Substitutions in a helical minibinder against a Sphingomonas aliaeris protein

The surface covered by the binder was a stretch of β-strands rich in aromatic side chains, together with the loops around them. It belonged to the PEPxxWA-CTERM sorting domain-containing protein of Sphingomonas aliaeris, and the 69-residue minibinder lay against it with two helices. All structures and changes in binding described here were computed, and none was checked by experiment.

Target sequence: MTTLLTATASILIAVPANAAIYFVNQSVGSISVIGSISTNDTIGSLQTGDITDFSLKLTSAANTVTLNSANAFFVTGGEGLVASSEAVTFNFSNSANSFFYFFDGFANFVCGASGEQGGCTGVNNTLEATVDPTFVSIPKFGSYKFATAGAVPETATWGMMIAGFGMIGAAMRSRRRSTKVSFA

Starting binder sequence: NNEEEKKIIREIIEIIKKILKILKDIIKAIQKAIKEHPEHKKELEKLRNAVLNIIFFLKGVAKELYGML

Modelled complex:
């Protein structure tokens, strides 16, 4: 009971109206990658835990799949994945020795890699994507803008604020009464 | 014989897919462990990287096998 209330309060505090959302709209050859990634507001090099949520729709000529926090994982290594107030960029320099990887545990992924380990399939400095059975690998060099902090649409901002206030209101209502309220 | 070869290749691909699904669950378990035991983060990240390398290898093998169909 106490732990759930603490977690609820932490979530509301940790994901305020200031949570950073970056929009992904990329073409990896014939594969379209469209969606969003959310951070904990970290500016600078991102670690795996700094991405708090994601939803990426991958579309090929033949198939569509969605990679999200429920069915996939995200991981990054090195310092090459960098967030600014305007974008999330990835450094495809030979010396960066970095990667980012979204993978659904089957065949579908989006991955960027630079440096000595090779790419996501072992190829140097590549941006790769798969929507099974379509695979695309594109050589990349230099700074690559993977996602953009758009002007948060006013509707989306108000929606997040309303949802946040609604959750706070529900929690405060359950605390005001002595009756037990199930947490869902 | 070409049809028999393709059948074997498809069976190998299905085995790889099952292994990848297990490895994905292992990655998610490691990431949960990092959250619960941040004092072990460096060692857990090394384990995750080792599992990722296996995943990268198997995906490369699967890619080559699909090319044979």
């Amino acid at each position: 009971m106490t732990t759930l209330l603490t977690a609820t309060a932490s979530i509301l505090i940790a994901v305020p109206a200031n949570a950073a959302i970056y929009f992904v709209n990329q073409s990896v050859g014939s594969i379209s990658v469209i969606g969003s990634i959310s951070t904990n507001d970290t500016i600078g090099s991102l670690q795996t835990g700094d991405i708090t949520d994601f939803s990426l729709k991958l579309t090929s000529a033949a198939n569509t799949v969605t990679l999200n926090s429920a069915n996939a994982f995200f991981v990054t290594g090195g310092e090459g994945l960098v967030a600014s107030s305007e974008a999330v960029t990835f450094n495809f320099s030979n010396s960066a020795n970095s990667f980012f990887y979204f993978f659904d545990g089957f065949a579908n992924f989006v991955c960027g890699a630079s440096g000595e380990q090779g790419g996501c399939t072992g190829v140097n400095n590549t941006l790769e994507a798969t929507v099974d059975p379509t695979f695309v690998s594109i050589p990349k060099f230099g700074s690559y803008k993977f996602a953009t902090a758009g002007a948060v649409p006013e509707t989306a901002t108000w929606g997040m604020m309303i949802a946040g206030f609604g959750m706070i209101g529900a929690a405060m209502r359950s605390r005001r009464r002595s009756t037990k309220v199930s947490f869902a | 014989n070409n049809e028999e070869e393709k059948k074997i290749i498809r069976e190998i691909i299905e085995i790889i897919k099952k292994i990848l699904k297990i490895l994905k669950d292992i990655i998610k378990a490691i990431q949960k462990a990092i959250k619960e035991h941040p004092e072990h983060k460096k060692e857990l990240e090394k384990l995750r990287n080792a599992v990722l390398n296996i995943i990268f290898f198997l995906k490369g093998v699967a890619k080559e096998l699909y090319g044979m169909l």

Each design was made from, and compared with, the best one so far, termed the incumbent. Substituted positions always refer to the binder.

With I to L at position 27 and F to N at position 56, the binder's predicted hold on the target loosened. I27, in the first helix, had rested against target F73, and F56, in the second, against target Y101 and C120. The variant could not be placed reliably on the target. Loss of the aromatic ring was a plausible cost, but the two substitutions were not separated.

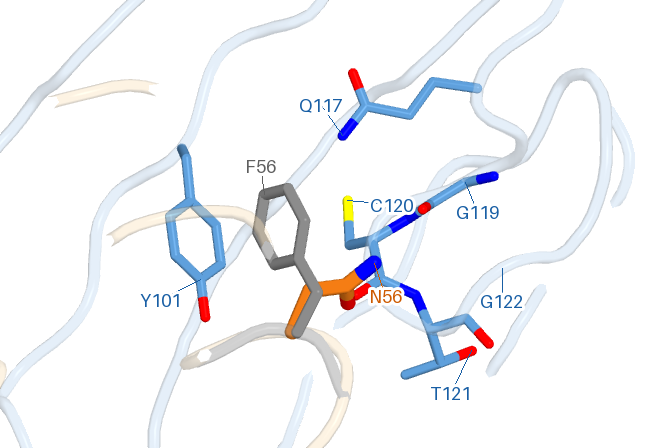
F to N at position 56, overlaid on the incumbent's pose near target Y101 and C120, with the old side chain gray, the new one orange and target residues blue. These views use one predicted model apiece and draw its polar contacts as dashes; some don't hold up in repeat predictions, and the text doesn't count them.

The computed effect of L to V at position 20 with L to F at position 52 was a reduction in binding. Binder L20 had touched target F103, while L52 sat among target F73, V75 and F99. No dependable pose emerged, so crowding by the larger phenylalanine remained a conjecture.

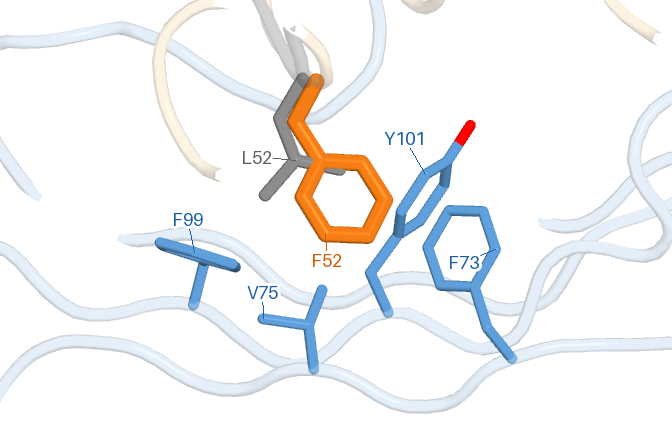
L to F at position 52, overlaid on the incumbent's pose among target F73, V75, F99 and Y101.

The predicted effect of L to I at position 52 alone was probably negative. The new contacts were uncertain. Isoleucine matches leucine in size but branches nearer the backbone, so the patch around target F73, V75 and F99 may be sensitive to shape as well as hydrophobicity.

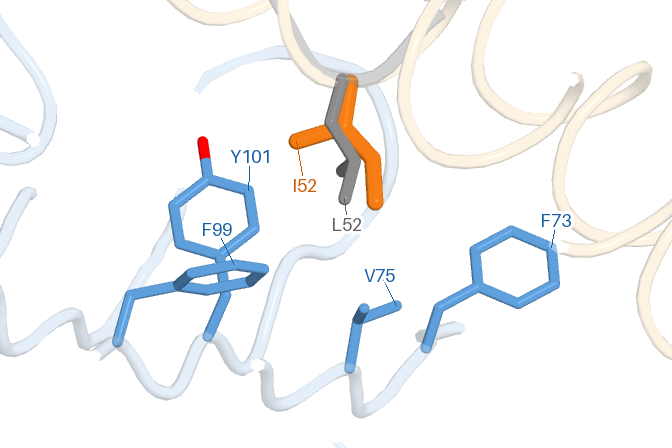
L to I at position 52, with target F73, V75, F99 and Y101.

In silico, Q to Y at position 31 with F to L at position 56 lowered affinity. Binder Q31 had only grazed target T48, F73, F74 and V75, and the variant's placement was unresolved. Leucine may have offered target Y101 less surface than a ring did, or tyrosine may have been too bulky at position 31.

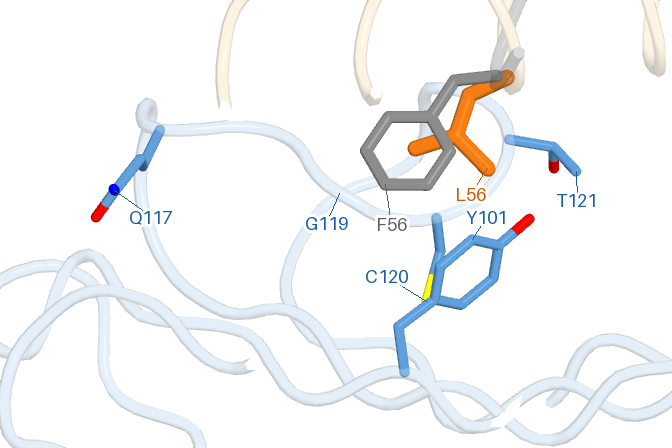
F to L at position 56, with target Y101, G119 and C120.

With I to L at position 27 and N to H at position 53, the modelled hold weakened. Binder N53 had made no lasting contact with the target, which made disturbed packing of position 27 on target F73 the likelier cause. There was no trustworthy structure to confirm this.

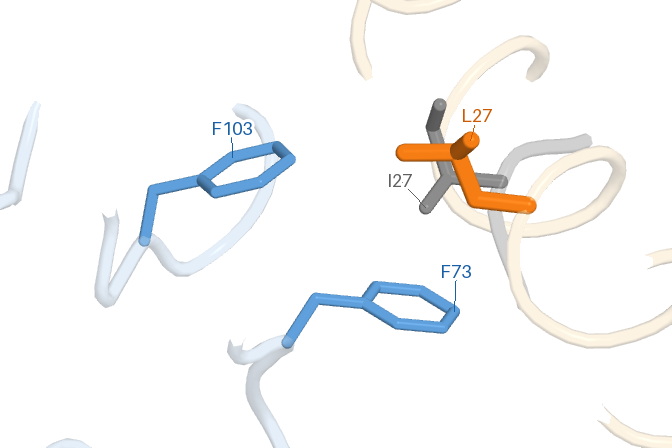
I to L at position 27, with target F73 and F103.

Judged against the incumbent, still the starting design, I to E at position 27 reduced predicted binding. The glutamate's contacts could not be assigned, but it presumably suited target F73 poorly, since burying a carboxylate against a nonpolar ring strips away water without supplying a polar partner.

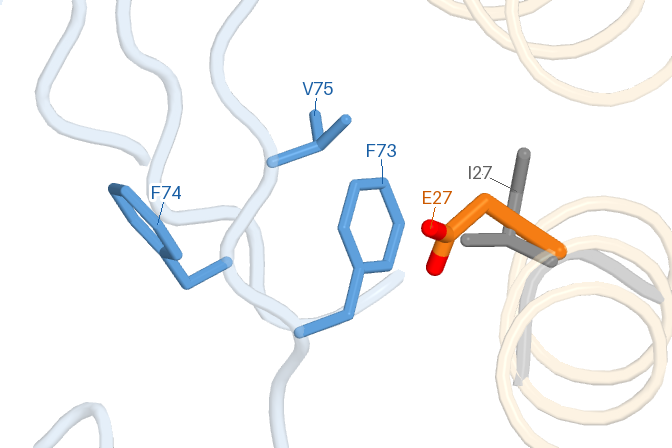
I to E at position 27, overlaid on the incumbent's pose beside target F73, F74 and V75.

The computed effect of Q to N at position 31 with F to W at position 56 was positive, and this design became the incumbent. Where glutamine had scarcely engaged, the shorter asparagine formed a hydrogen bond to the backbone of target F74. Tryptophan kept the contacts with target Y101 and C120 and spread its larger ring onto F99 and G119. Either substitution, or both, could have supplied the gain.

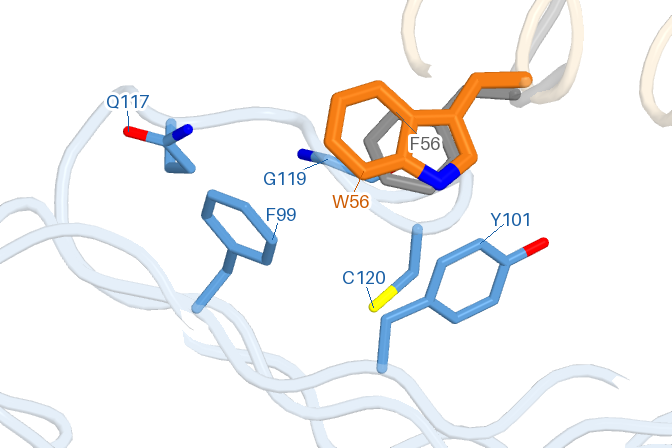
F to W at position 56, with target F99, Y101, G119 and C120.

W to H at position 56 with K to L at position 59 was predicted to lower affinity sharply. The design gave up the broad tryptophan ring and a lysine that had lain against target F103 and F109, and it found no reliable pose. Histidine, being smaller and more polar, was probably a poor substitute, although the leucine could also have contributed.

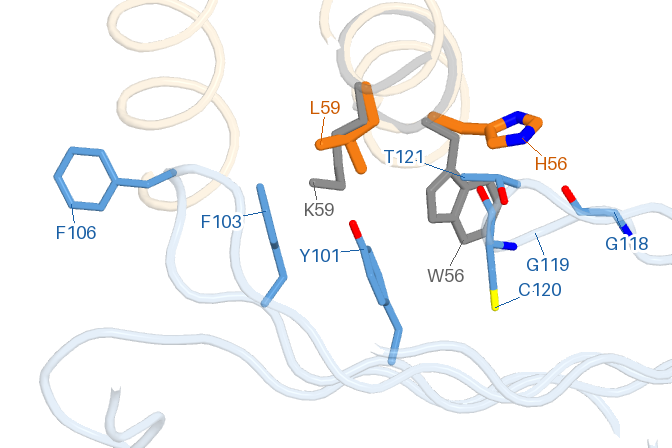
W to H at position 56 and K to L at position 59, overlaid on the incumbent's pose near target Y101, F103 and C120.

With L to A at position 20, the predicted hold was essentially unchanged, and leucine was retained. Alanine touched target F106 in place of F103. Elsewhere, binder R48 exchanged packing on target T48 for a hydrogen bond, while binder I55 and W56 lost contact with target Y101 and F99, respectively. A large side chain seemed dispensable at position 20.

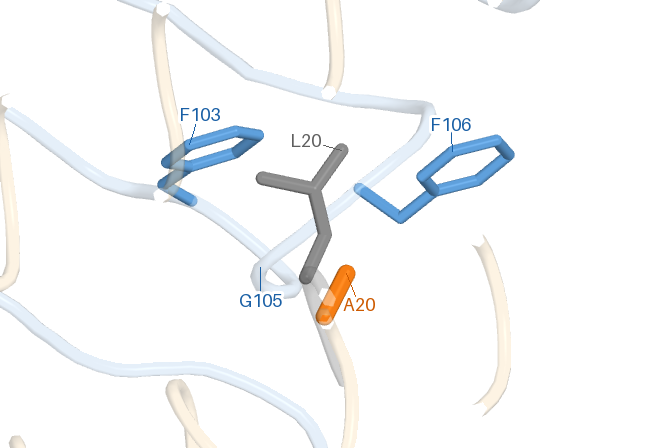
L to A at position 20, with target F103, G105 and F106.

Relative to the incumbent, K to V at position 24 with K to W at position 59 brought a large reduction in computed binding. Binder K24 had stretched along target F73, D104 and G105 and hydrogen-bonded to the backbone of N71. Valine has neither that reach nor a side-chain donor, and tryptophan may have crowded target F103 and F109. Without a credible pose, neither explanation could be singled out.

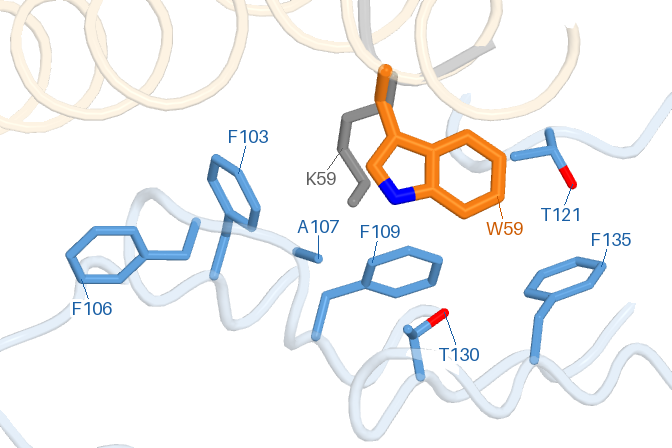
K to W at position 59, overlaid on the incumbent's pose near target F103, F109 and F135.

The predicted effect of K to R at position 59 was positive, and the substitution was carried forward. Arginine preserved the packing on target F103 and F109, added packing on Y101, and hydrogen-bonded to Y101 and the backbone of C120. Its flat guanidinium group, rich in donors, appeared to suit a site where aromatic rings adjoin polar acceptors.

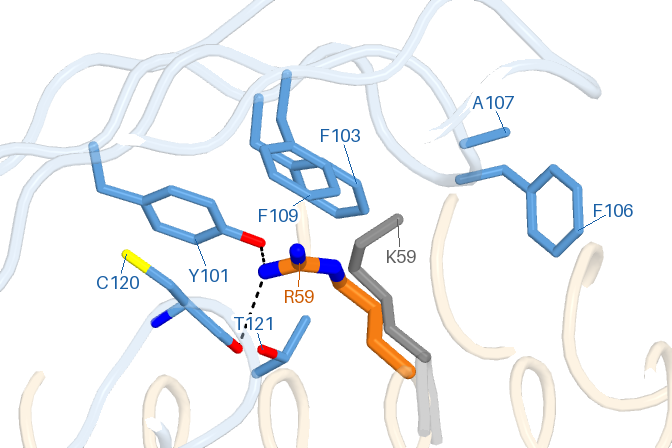
K to R at position 59, with target Y101, F103, F109 and C120.

In silico, I to N at position 27 lowered affinity greatly. Asparagine still lay against target F73, while binder W56 lost a contact with target G118. These small shifts hardly explained so large a drop, which may have reflected the cost of burying an amide against a hydrophobic ring.

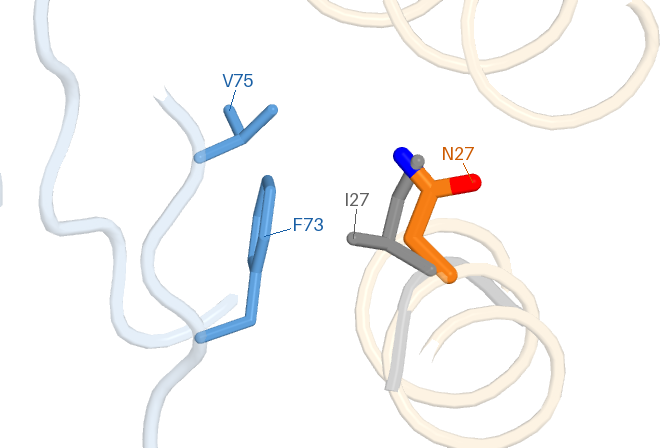
I to N at position 27, with target F73 and V75.

With K to P at position 28, the modelled hold loosened greatly. Lysine had hydrogen-bonded to the backbone of target S69 and A70 and leaned on A72 and F73, whereas proline kept only F73. Binder K21 and N31 also lost their hydrogen bonds to target G105 and F74, and binder I55 left target Y101. Proline lacks the backbone NH that a helix relies on, so distortion of the first helix could explain these scattered losses.

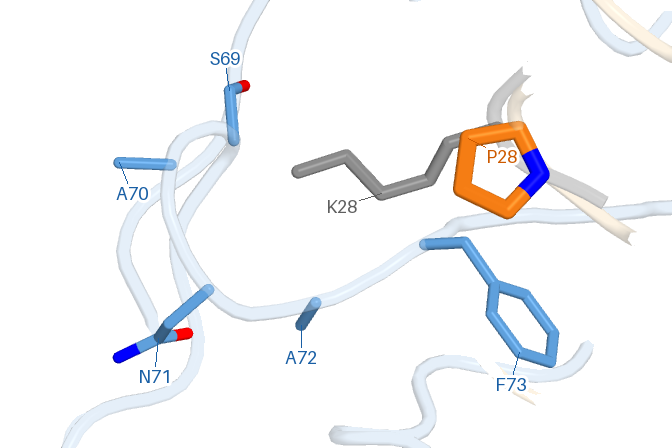
K to P at position 28, with target S69, A70, A72 and F73.

The effect of K to R at position 21 with R to Q at position 59 was a large improvement in predicted binding, giving a new incumbent. Binder R21 kept the backbone-to-backbone hydrogen bond with target G105 and added packing on F106. Q59 retained the hydrogen bond to target Y101 and the contact with F109, but gave up arginine's other interactions. Binder K24 gained target F103, binder K63 gained target T121 and a salt bridge to E128, and binder W56 lost target G118. The benefit may have come partly from this wider adjustment and could not be assigned to either substitution alone.

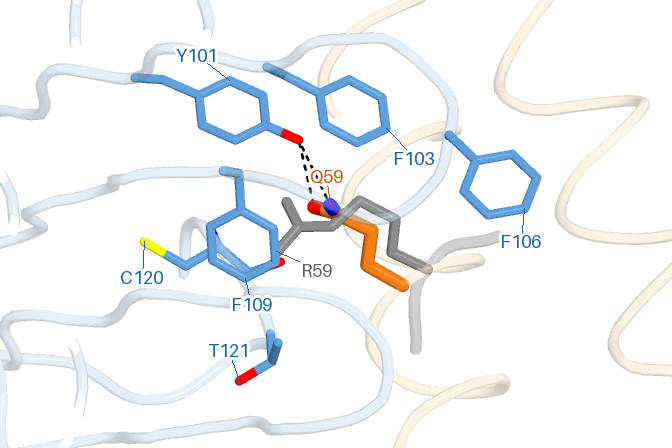
R to Q at position 59, with target Y101, F103, F109 and C120.

The computed effect of L to I at position 20 with Q to E at position 59 was strongly negative. The variant had no settled pose. Because position 20 had tolerated alanine, a negative charge beside target Y101 and F109 was a reasonable suspect, though a β-branched residue might also have fitted poorly against target F103.

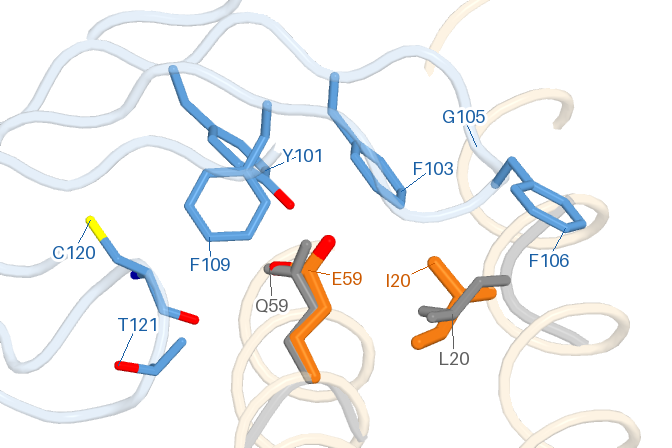
Q to E at position 59 and L to I at position 20, overlaid on the incumbent's pose near target Y101, F103 and F109.

K to E at position 17 was predicted to lower affinity. Lysine had rested on target F106 and formed a salt bridge with D132, whereas glutamate merely brushed G105. Binder K24, K63 and Y66 also lost their respective interactions with target F103, E128 and D132. The charge reversal probably replaced attraction to this acidic part of the target with repulsion.

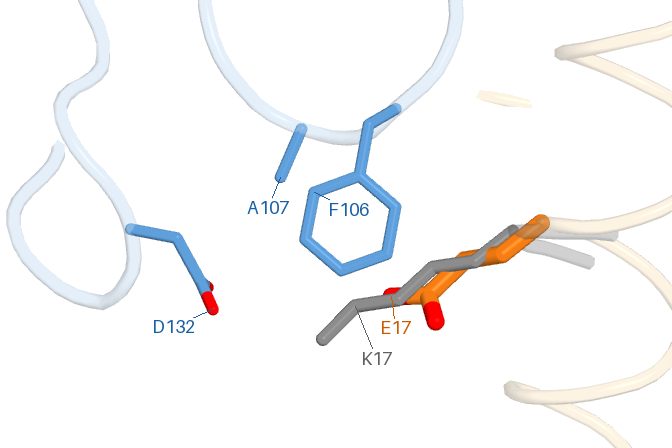
K to E at position 17, with target F106, A107 and D132.

The best design overall carried K to R at position 21, Q to N at position 31, F to W at position 56 and K to Q at position 59. Its interface was modelled with confidence, and its predicted binding was far better than that of the starting design.

Final binder sequence: NNEEEKKIIREIIEIIKKILRILKDIIKAINKAIKEHPEHKKELEKLRNAVLNIIWFLQGVAKELYGML

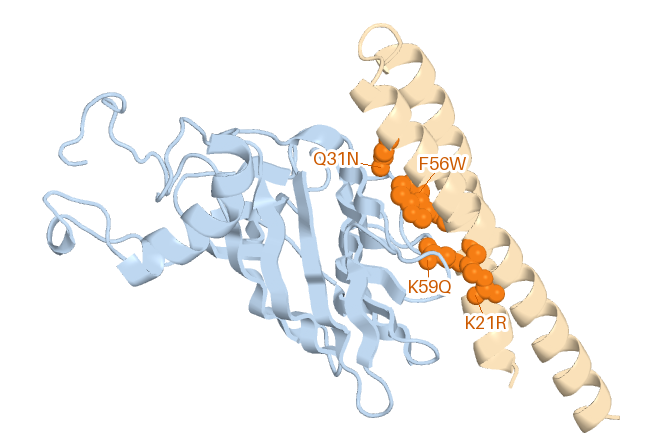
The final complex, with the target pale blue, the binder pale orange and the side chains that differ from the start as orange spheres.

Taken together, the predictions favored a hydrophobic center of binder I27, L52, I55 and a broad aromatic W56 over target F73, V75, F99, Y101 and F103. Around it they favored long, basic side chains at binder positions 17, 21, 24, 28 and 63, able to lie along rings and, in several cases, reach loop backbone or target E128 and D132. Hydrogen-bond donors completed the preferred interface, with asparagine at position 31 facing the backbone of target F74 and arginine or glutamine at position 59 facing target Y101. R21, N31, W56 and Q59 were each introduced only as part of a pair, and position 20 could be as small as alanine. The predictions disfavored polar residues at position 27, proline at 28, an acid at 17 and probably isoleucine at 52. On the weaker evidence of paired substitutions, they also disfavored leucine at 27, smaller side chains at 56, and leucine, tryptophan or glutamate at 59.